User: How can a small protein hold on to a surface where acidic side chains lie right beside hydrophobic ones? Covering a carboxylate strips away its water, and something has to pay for that. My target is a bacterial DUF5615 domain-containing protein, and the binder is a 73-residue minibinder.

Target: MKVEQRQMIERVIAREAIKGLLADDFKISVFDGEQTTLADSIDAAAIEAAMFTTDEDQLHVTHKHVNEKGWVLFIYGNDGHDVIADHTTNMEQSLKGASELADKIADEDPATLAQVLANLAQDLAREDHLPAD

Starting design: MRKLTEEDKEFMIRVLKEYEKRYPDPARFIAERLKRGFGSEEGISSVVRKRALRFMKKYGTEEIYERFKEILQ

Modelled complex:
């Protein structure tokens, strides 16, 4: 697998994770392994833009309305589908979409995976042209 | 997943330590994530359980894989 394909897989799974977390009313802080680069955001584009600058990210999440918090650990540079490396178990529901996508990619045969990656690359390109509001 | 016994925890760590001889980075990482889960009230995350099972399916014997599966699923 090429580095670019692995990085695309990592980014698509991260987008699904951010989407699920925001949909469940969490605010997200980004810790890159050295410093917090974004705090308590609900802006999916800003959150993604703060990620992928080091070999890891930890998302620290706090709920908008109740006293609930957790974290999600991202480690880059392995197989791509395994980018979510650990998390607090109360994040399972919020991460369901990302986990299902990761499992689908992990289980694809090479020929089908090439088409899945082509479709994901097209989807990422389309999403990058959307306004950040 | 059924309640983890101390025997379950010791078995998994002992096996991963043996596989660390050939696969040092992945085996060590899985063992560290399992230990975090063992030490927490919340338990082991699903992504760590899946990673451990995929590792043992790929590199372990069928007997070891089935024992991990019985413990972690």
């Amino acid at each position: 697998m090429k580095v670019e394909q692995r990085q695309m897989i990592e980014r698509v799974i991260a987008r699904e994770a951010i989407k699920g977390l925001l949909a469940d009313d969490f605010k997200i802080s980004v810790f890159d392994g050295e410093q917090t680069t974004l705090a308590d955001s609900i802006d999916a584009a800003a959150i993604e833009a703060a990620m992928f600058t080091t070999d890891e990210d930890q998302l620290h999440v706090t709920h908008k309305h109740v006293n609930e918090k957790g974290w999600v650990l991202f480690i880059y540079g392995n197989d791509g589908h395994d980018v979510i490396a650990d998390h607090t178990t109360n994040m399972e529901q919020s991460l369901k979409g990302a986990s299902e996508l990761a499992d689908k990619i992990a289980d694809e045969d090479p020929a089908t995976l090439a088409q899945v990656l082509a479709n994901l690359a097209q989807d990422l390109a389309r999403e990058d042209h959307l306004p950040a509001d | 997943m059924r309640k983890l016994t101390e025997e379950d925890k010791e078995f998994m760590i002992r096996v991963l330590k043996e596989y660390e001889k050939r696969y040092p980075d992945p085996a060590r990482f899985i063992a560290e994530r399992l230990k975090r889960g063992f030490g927490s009230e919340e338990g082991i995350s699903s992504v760590v359980r899946k990673r451990a099972l995929r590792f043992m399916k790929k590199y372990g014997t069928e007997e070891i894989y089935e024992r991990f599966k019985e413990i972690l699923q």

Model: The binder meets this site with its second and third helices and the loop between them. They face the target's strand residues Ala85, Asp86 and His87, a loop carrying Asp82 and Ile84, and the helical residues Thr89, Glu92 and Asp103. Every structure and every effect on binding described here is computed, not measured.

User: What happens on changing the binder's arginine 51 to isoleucine?

Model: Arg51, in the third helix, lies against the target's Asp82, forming a salt bridge and a hydrogen bond to its backbone. The mutant is predicted to bind more weakly than the starting design. It cannot be placed reliably on the target, but isoleucine could supply neither polar bond, which is a plausible cause.

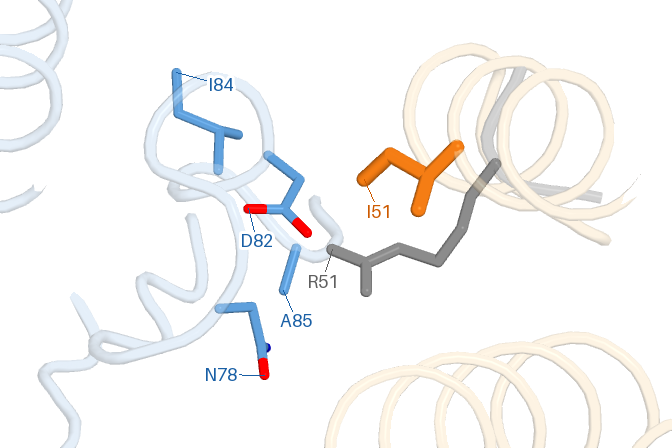
Arginine 51 to isoleucine, with the old side chain gray, the new one orange, and target residues Asn78, Asp82, Ile84 and Ala85 blue. Each close-up shows one of several predicted models, with close polar atoms joined by dashes; some don't hold up in repeat predictions, and the text doesn't count them.

User: And glutamate 42 to aspartate?

Model: Glu42, in the binder's loop, touches the target's Thr88 and Thr89 and shares backbone hydrogen bonds with the latter. Predicted affinity is higher, so this becomes the best design so far, the base and benchmark for what follows. Asp42 keeps the hydrogen bonds but gives up the packing. A shorter acid may simply fit the loop more comfortably.

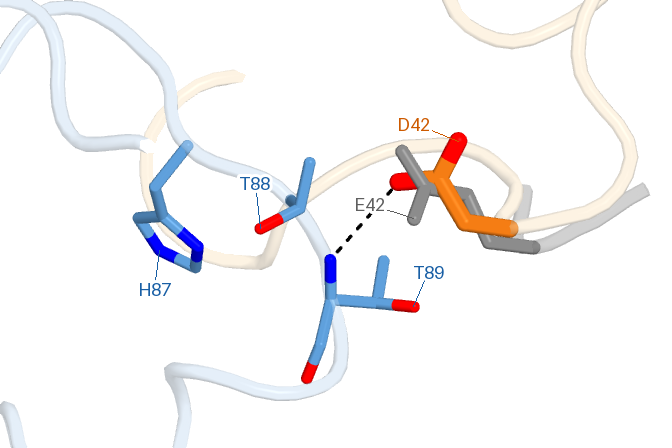
Glutamate 42 to aspartate, beside the target's His87, Thr88 and Thr89.

User: What about valine 48 to proline?

Model: Val48, early in the third helix, rests on the target's Asp86. This swap is predicted to be harmful. Proline still reaches Asp86, but the binder's Val47 shifts from that residue to Ala85, and its Lys50 no longer lies against the target's Asp103. Proline's ring may distort the helix and displace its neighbours.

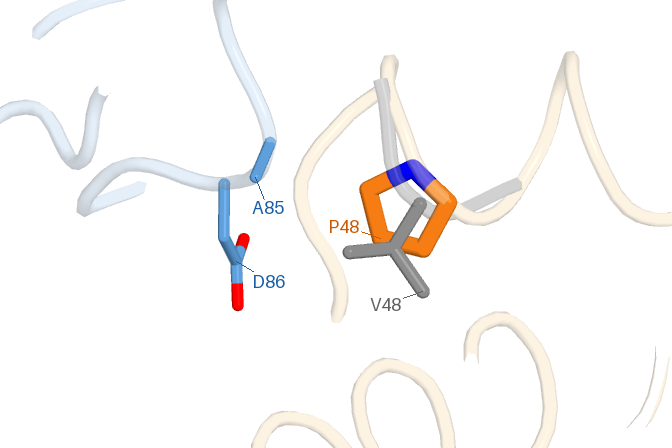
Valine 48 to proline, with target residues Ala85 and Asp86.

User: Next door, how does valine 47 to isoleucine fare?

Model: Val47 nestles among the target's Ile84, Asp86 and His87. The mutant is far less likely to bind, by the model. No dependable arrangement of the complex emerges, so it is only an inference that the spot has no room for an extra carbon.

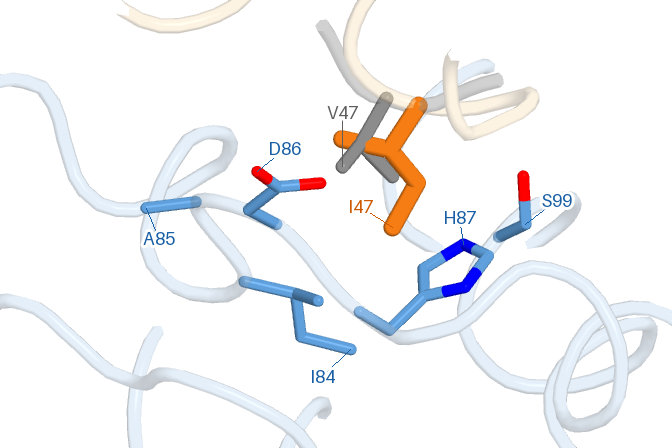
Valine 47 to isoleucine, near the target's Ile84, Asp86 and His87.

User: What does arginine 54 to asparagine do?

Model: Arg54, further along the third helix, forms a salt bridge with the target's Asp103. The mutant underperforms in silico. Asn54 finds no lasting partner, and the binder's Lys50 loses its packing against Asp103. A short, neutral amide probably lacks the reach and charge this position uses.

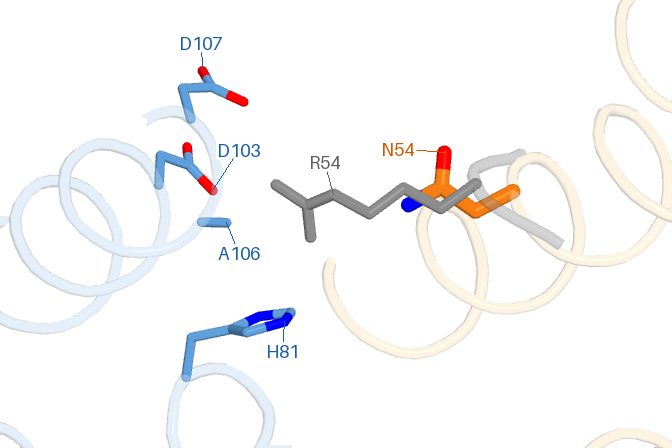
Arginine 54 to asparagine, with the target's His81, Asp103, Ala106 and Asp107.

User: Back in the loop, what about aspartate 42 to isoleucine?

Model: Asp42 is tied to the target's Thr89 by hydrogen bonds involving each residue's backbone. Predicted affinity is lower, so aspartate stays. Isoleucine gains contact with the target's Thr88 and still bonds through its own backbone, but the bond to Thr89's backbone goes. A branched hydrocarbon seems less suited to this polar spot.

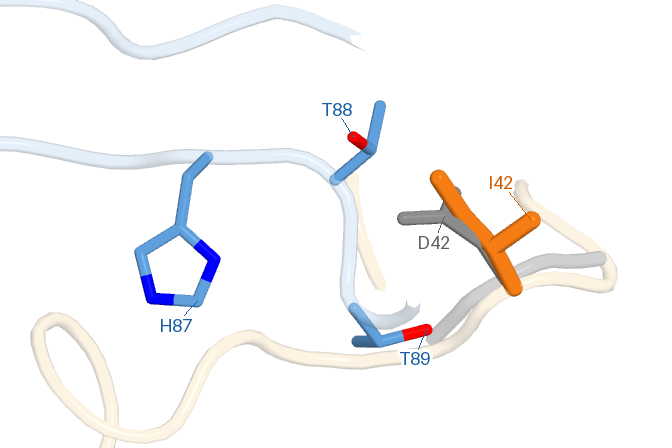
Aspartate 42 to isoleucine, alongside target residues His87, Thr88 and Thr89.

User: How does arginine 51 to glutamine compare?

Model: Arg51 holds both the side chain and the backbone of the target's Asp82. With glutamine, the design is predicted to bind more weakly. Gln51 only grazes the target's His81 and Asp82, suggesting that polarity is not enough without arginine's length and charge.

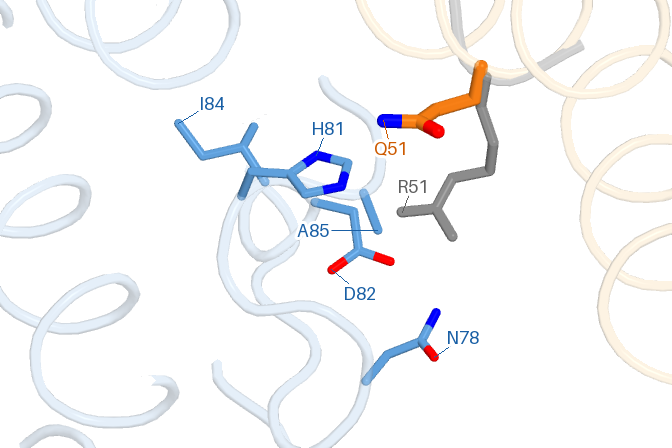
Arginine 51 to glutamine, near the target's Asn78, His81 and Asp82.

User: And arginine 51 to aspartate?

Model: This reverses the charge that pairs with the target's Asp82. The swap is predicted to be harmful. Asp51 hardly meets Asp82, as expected of like charges. The second helix is affected too: Arg33 trades its salt bridge with the target's Asp86 for contacts with Ala85, and the binder's Arg36 leaves the target's Trp71.

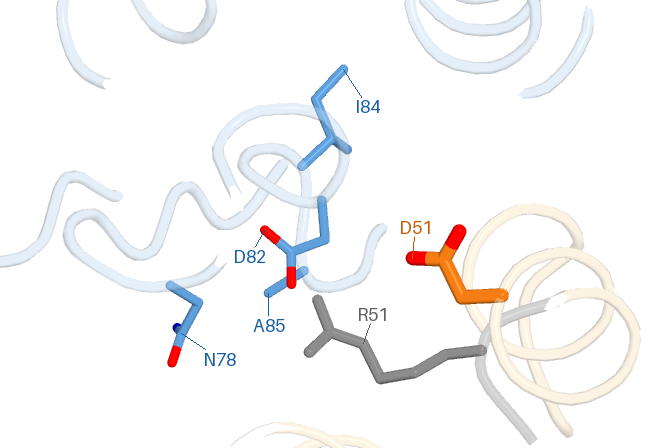
Arginine 51 to aspartate, with target residues Asn78, Asp82, Ile84 and Ala85.

User: What comes of valine 48 to isoleucine?

Model: Val48 leans on the target's Asp86. Predicted affinity is much lower after the swap. Ile48 keeps that contact, but the binder's Val47 and Arg51 lose their packing against the target's Ile84 and Asp82, respectively. As with proline, a different shape here may unsettle how the helix sits.

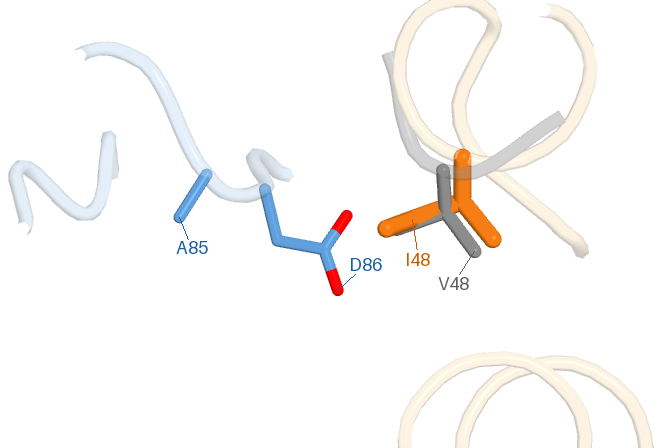
Valine 48 to isoleucine, beside the target's Ala85 and Asp86.

User: What about serine 45 to tyrosine?

Model: Ser45, just before the third helix, hydrogen-bonds to the target's Asp86 and touches its His87. This mutant underperforms badly in silico. Its position on the target is uncertain, though a reasonable guess is that the aromatic ring is too large for the space.

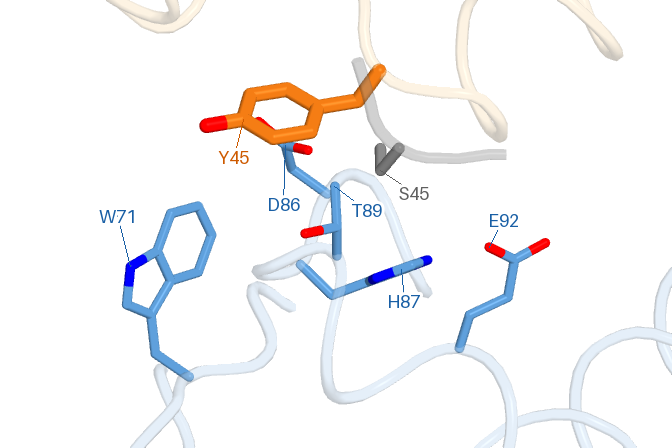
Serine 45 to tyrosine, among the target's Trp71, Asp86, His87, Thr89 and Glu92.

User: In the second helix, what does arginine 33 to valine do?

Model: Arg33 lies against the target's Asp86 and forms a salt bridge with it. By the model, the mutant is much less likely to bind, and it has no trustworthy bound arrangement. Valine would presumably leave that partly covered carboxylate short of a countercharge.

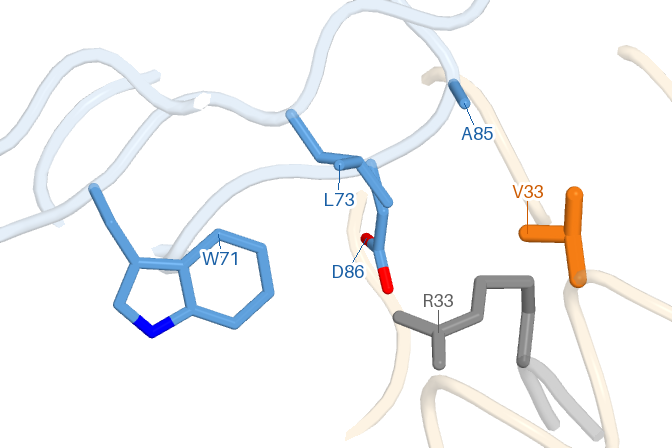
Arginine 33 to valine, with target residues Trp71, Leu73, Ala85 and Asp86.

User: And phenylalanine 29 to tryptophan?

Model: Phe29, in the same helix, covers a hydrophobic patch formed by the target's Ile75 and Ala85. The swap is predicted to be very harmful. Tryptophan touches the same residues, so the contacts do not explain the drop. Its larger ring may fit the patch less well.

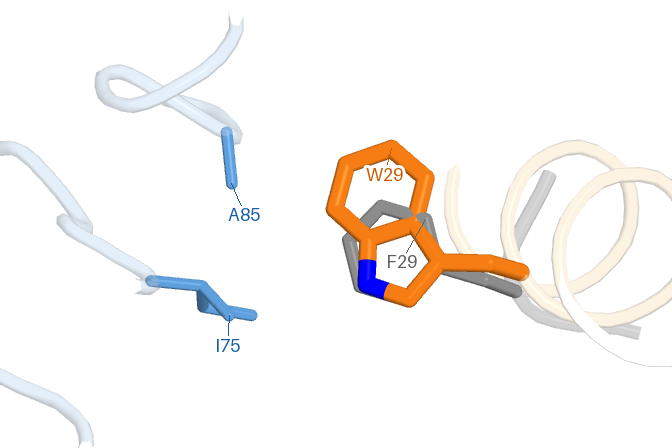
Phenylalanine 29 to tryptophan, beside the target's Ile75 and Ala85.

User: How does lysine 50 to arginine turn out?

Model: Lys50, in the third helix, rests against the target's Asp103 in a salt bridge. The mutant is predicted to bind more weakly. Arg50 keeps the bridge and adds a hydrogen bond to the target's Ser99, but the binder's Arg51 exchanges its salt bridge with Asp82 for a bond to the target's Ile84 backbone. That exchange may cost more than the new bonds return.

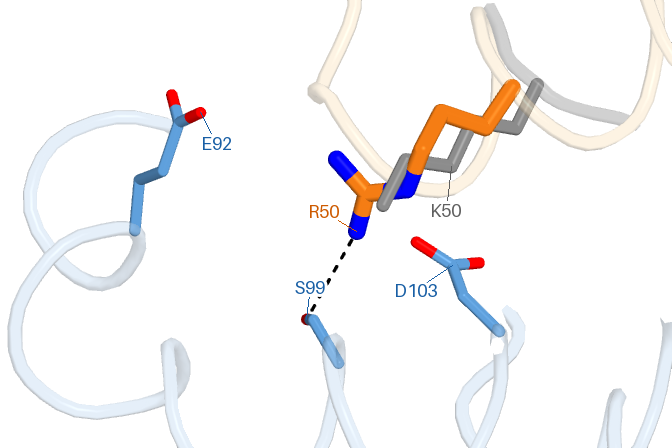
Lysine 50 to arginine, with the target's Glu92, Ser99 and Asp103.

User: What about arginine 54 to leucine?

Model: Arg54 pairs with the target's Asp103. Predicted affinity is lower with leucine. Like asparagine, it makes no persistent contact, and the binder's Lys50 again loses packing against Asp103. Since leucine suits helices well, the missing salt bridge is the likelier explanation.

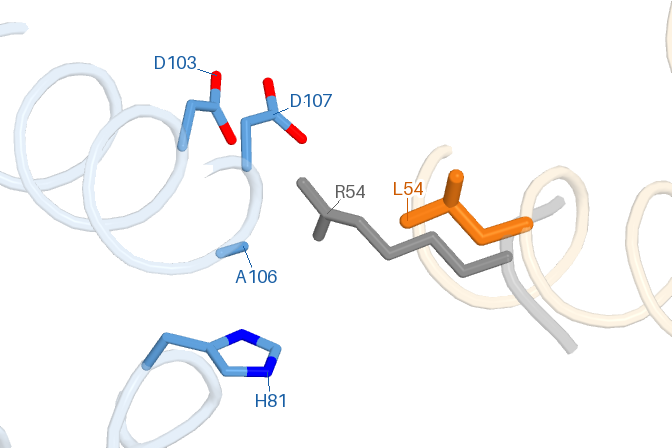
Arginine 54 to leucine, near target residues His81, Asp103, Ala106 and Asp107.

User: And serine 45 to proline?

Model: Ser45 offers a hydrogen bond to the target's Asp86 and sits against its His87. The mutant is predicted to bind more tightly and becomes the best design so far. Pro45 gives up that bond but touches both His87 and Thr89 of the target. The binder's Arg54 now reaches the target's His81, while its Asp42 loses the bond to Thr89's backbone. Compact and rigid, proline may hold the loop in a shape suited to the site.

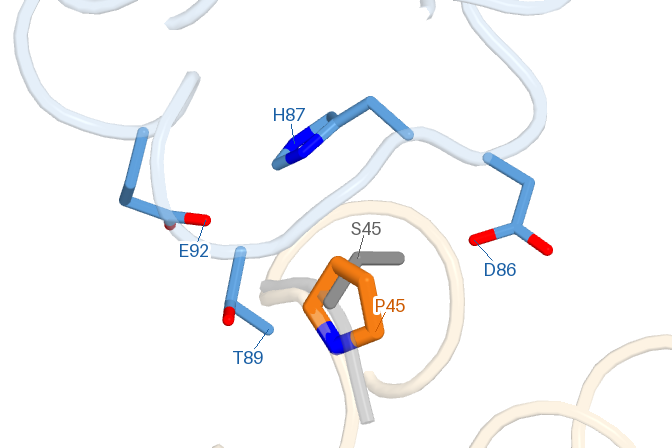
Serine 45 to proline, with the target's Asp86, His87, Thr89 and Glu92.

User: On that design, what does valine 47 to alanine do?

Model: Val47 fills the space by the target's Ile84, Asp86 and His87. The mutant underperforms by a wide margin in silico. Ala47 makes a backbone hydrogen bond to His87 but keeps packing only with Ile84, and the binder's Arg36 loses contacts with Asp86 and His87. Taken with isoleucine, this suggests a space closely matched to valine.

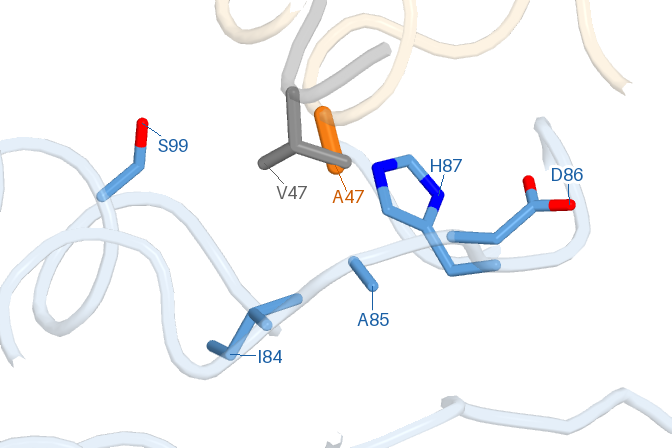
Valine 47 to alanine, among target residues Ile84, Asp86 and His87.

User: How about arginine 33 to glutamine?

Model: In the best design so far, Arg33 touches the target's Leu73 as well as bridging to Asp86. Predicted affinity is far lower with glutamine, and the complex is too uncertain to read contacts from. A polar replacement thus fares like a hydrophobic one, which points to arginine's charge and reach.

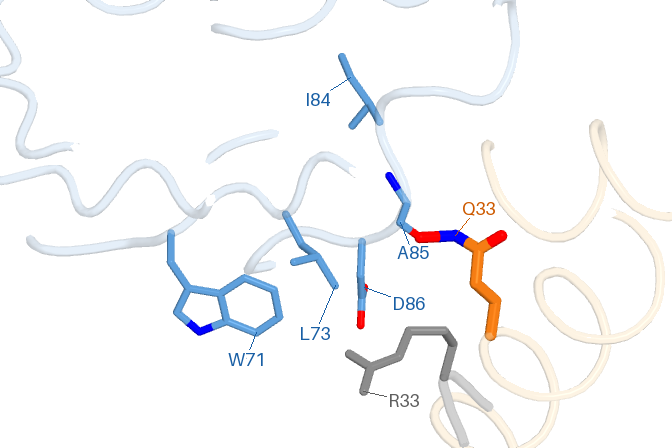
Arginine 33 to glutamine, near the target's Trp71, Leu73 and Asp86.

User: What happens with serine 40 to asparagine?

Model: Ser40, in the binder's loop, only brushes the target's Thr89. This mutant outperforms the best design so far in silico, and the swap is kept. Asn40 settles against Thr89, although the binder's Arg36 loses its packing with the target's Asp86. The longer side chain probably closes a small gap.

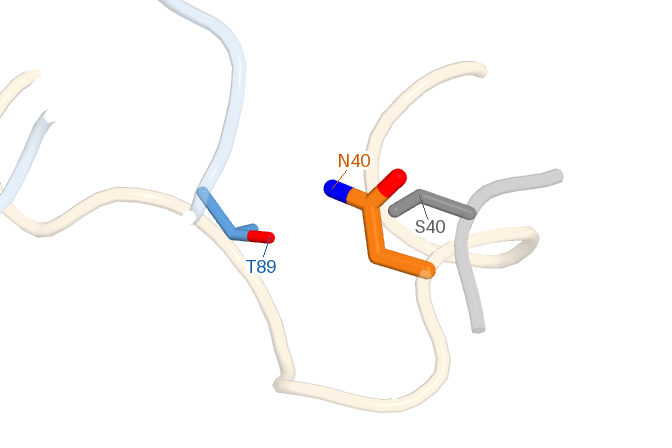
Serine 40 to asparagine, beside the target's Thr89.

User: Which design is best overall, and what does this target want from a binder?

Model: The best combines glutamate 42 to aspartate, serine 45 to proline and serine 40 to asparagine, all in one loop. It is predicted to bind far more tightly than the start, with a confidently modelled interface.

Final design: MRKLTEEDKEFMIRVLKEYEKRYPDPARFIAERLKRGFGNEDGIPSVVRKRALRFMKKYGTEEIYERFKEILQ

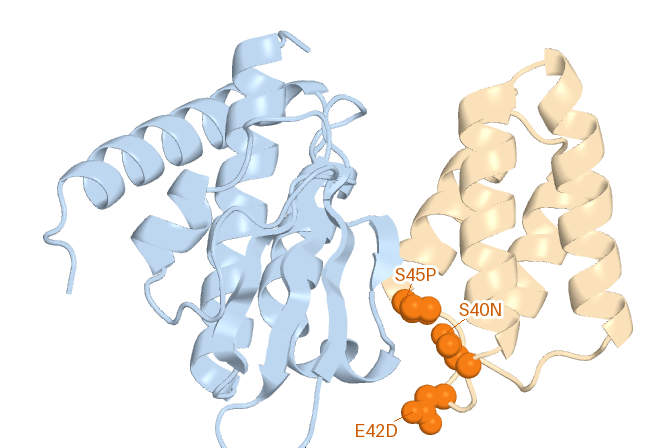
The whole final complex, with the target pale blue, the binder pale orange, and side chains that differ from the start as orange spheres.

The predictions favor long, positive side chains facing the target's aspartates. The binder's Arg33 and Arg36 pair with Asp86, its Arg51 with Asp82, and its Lys50 and Arg54 with Asp103. Removing the charge lowers predicted affinity wherever it is tried, most sharply at position 33, and position 50 prefers lysine to arginine. The binder's Ser46 also hydrogen-bonds to the target's Glu92, though neither it nor Arg36 is tested by a swap.

Among those charges, the predictions favor closely sized hydrophobic groups on the binder: phenylalanine at 29 and valine at 47 and 48. Avoid enlarging any of them, shrinking 47 or putting proline at 48.

The predicted gains lie in the loop facing the target's His87 and Thr89. There the model favors compact polar residues, asparagine at 40 and aspartate at 42, together with proline at 45, and it disfavors isoleucine at 42 and a bulky tyrosine at 45.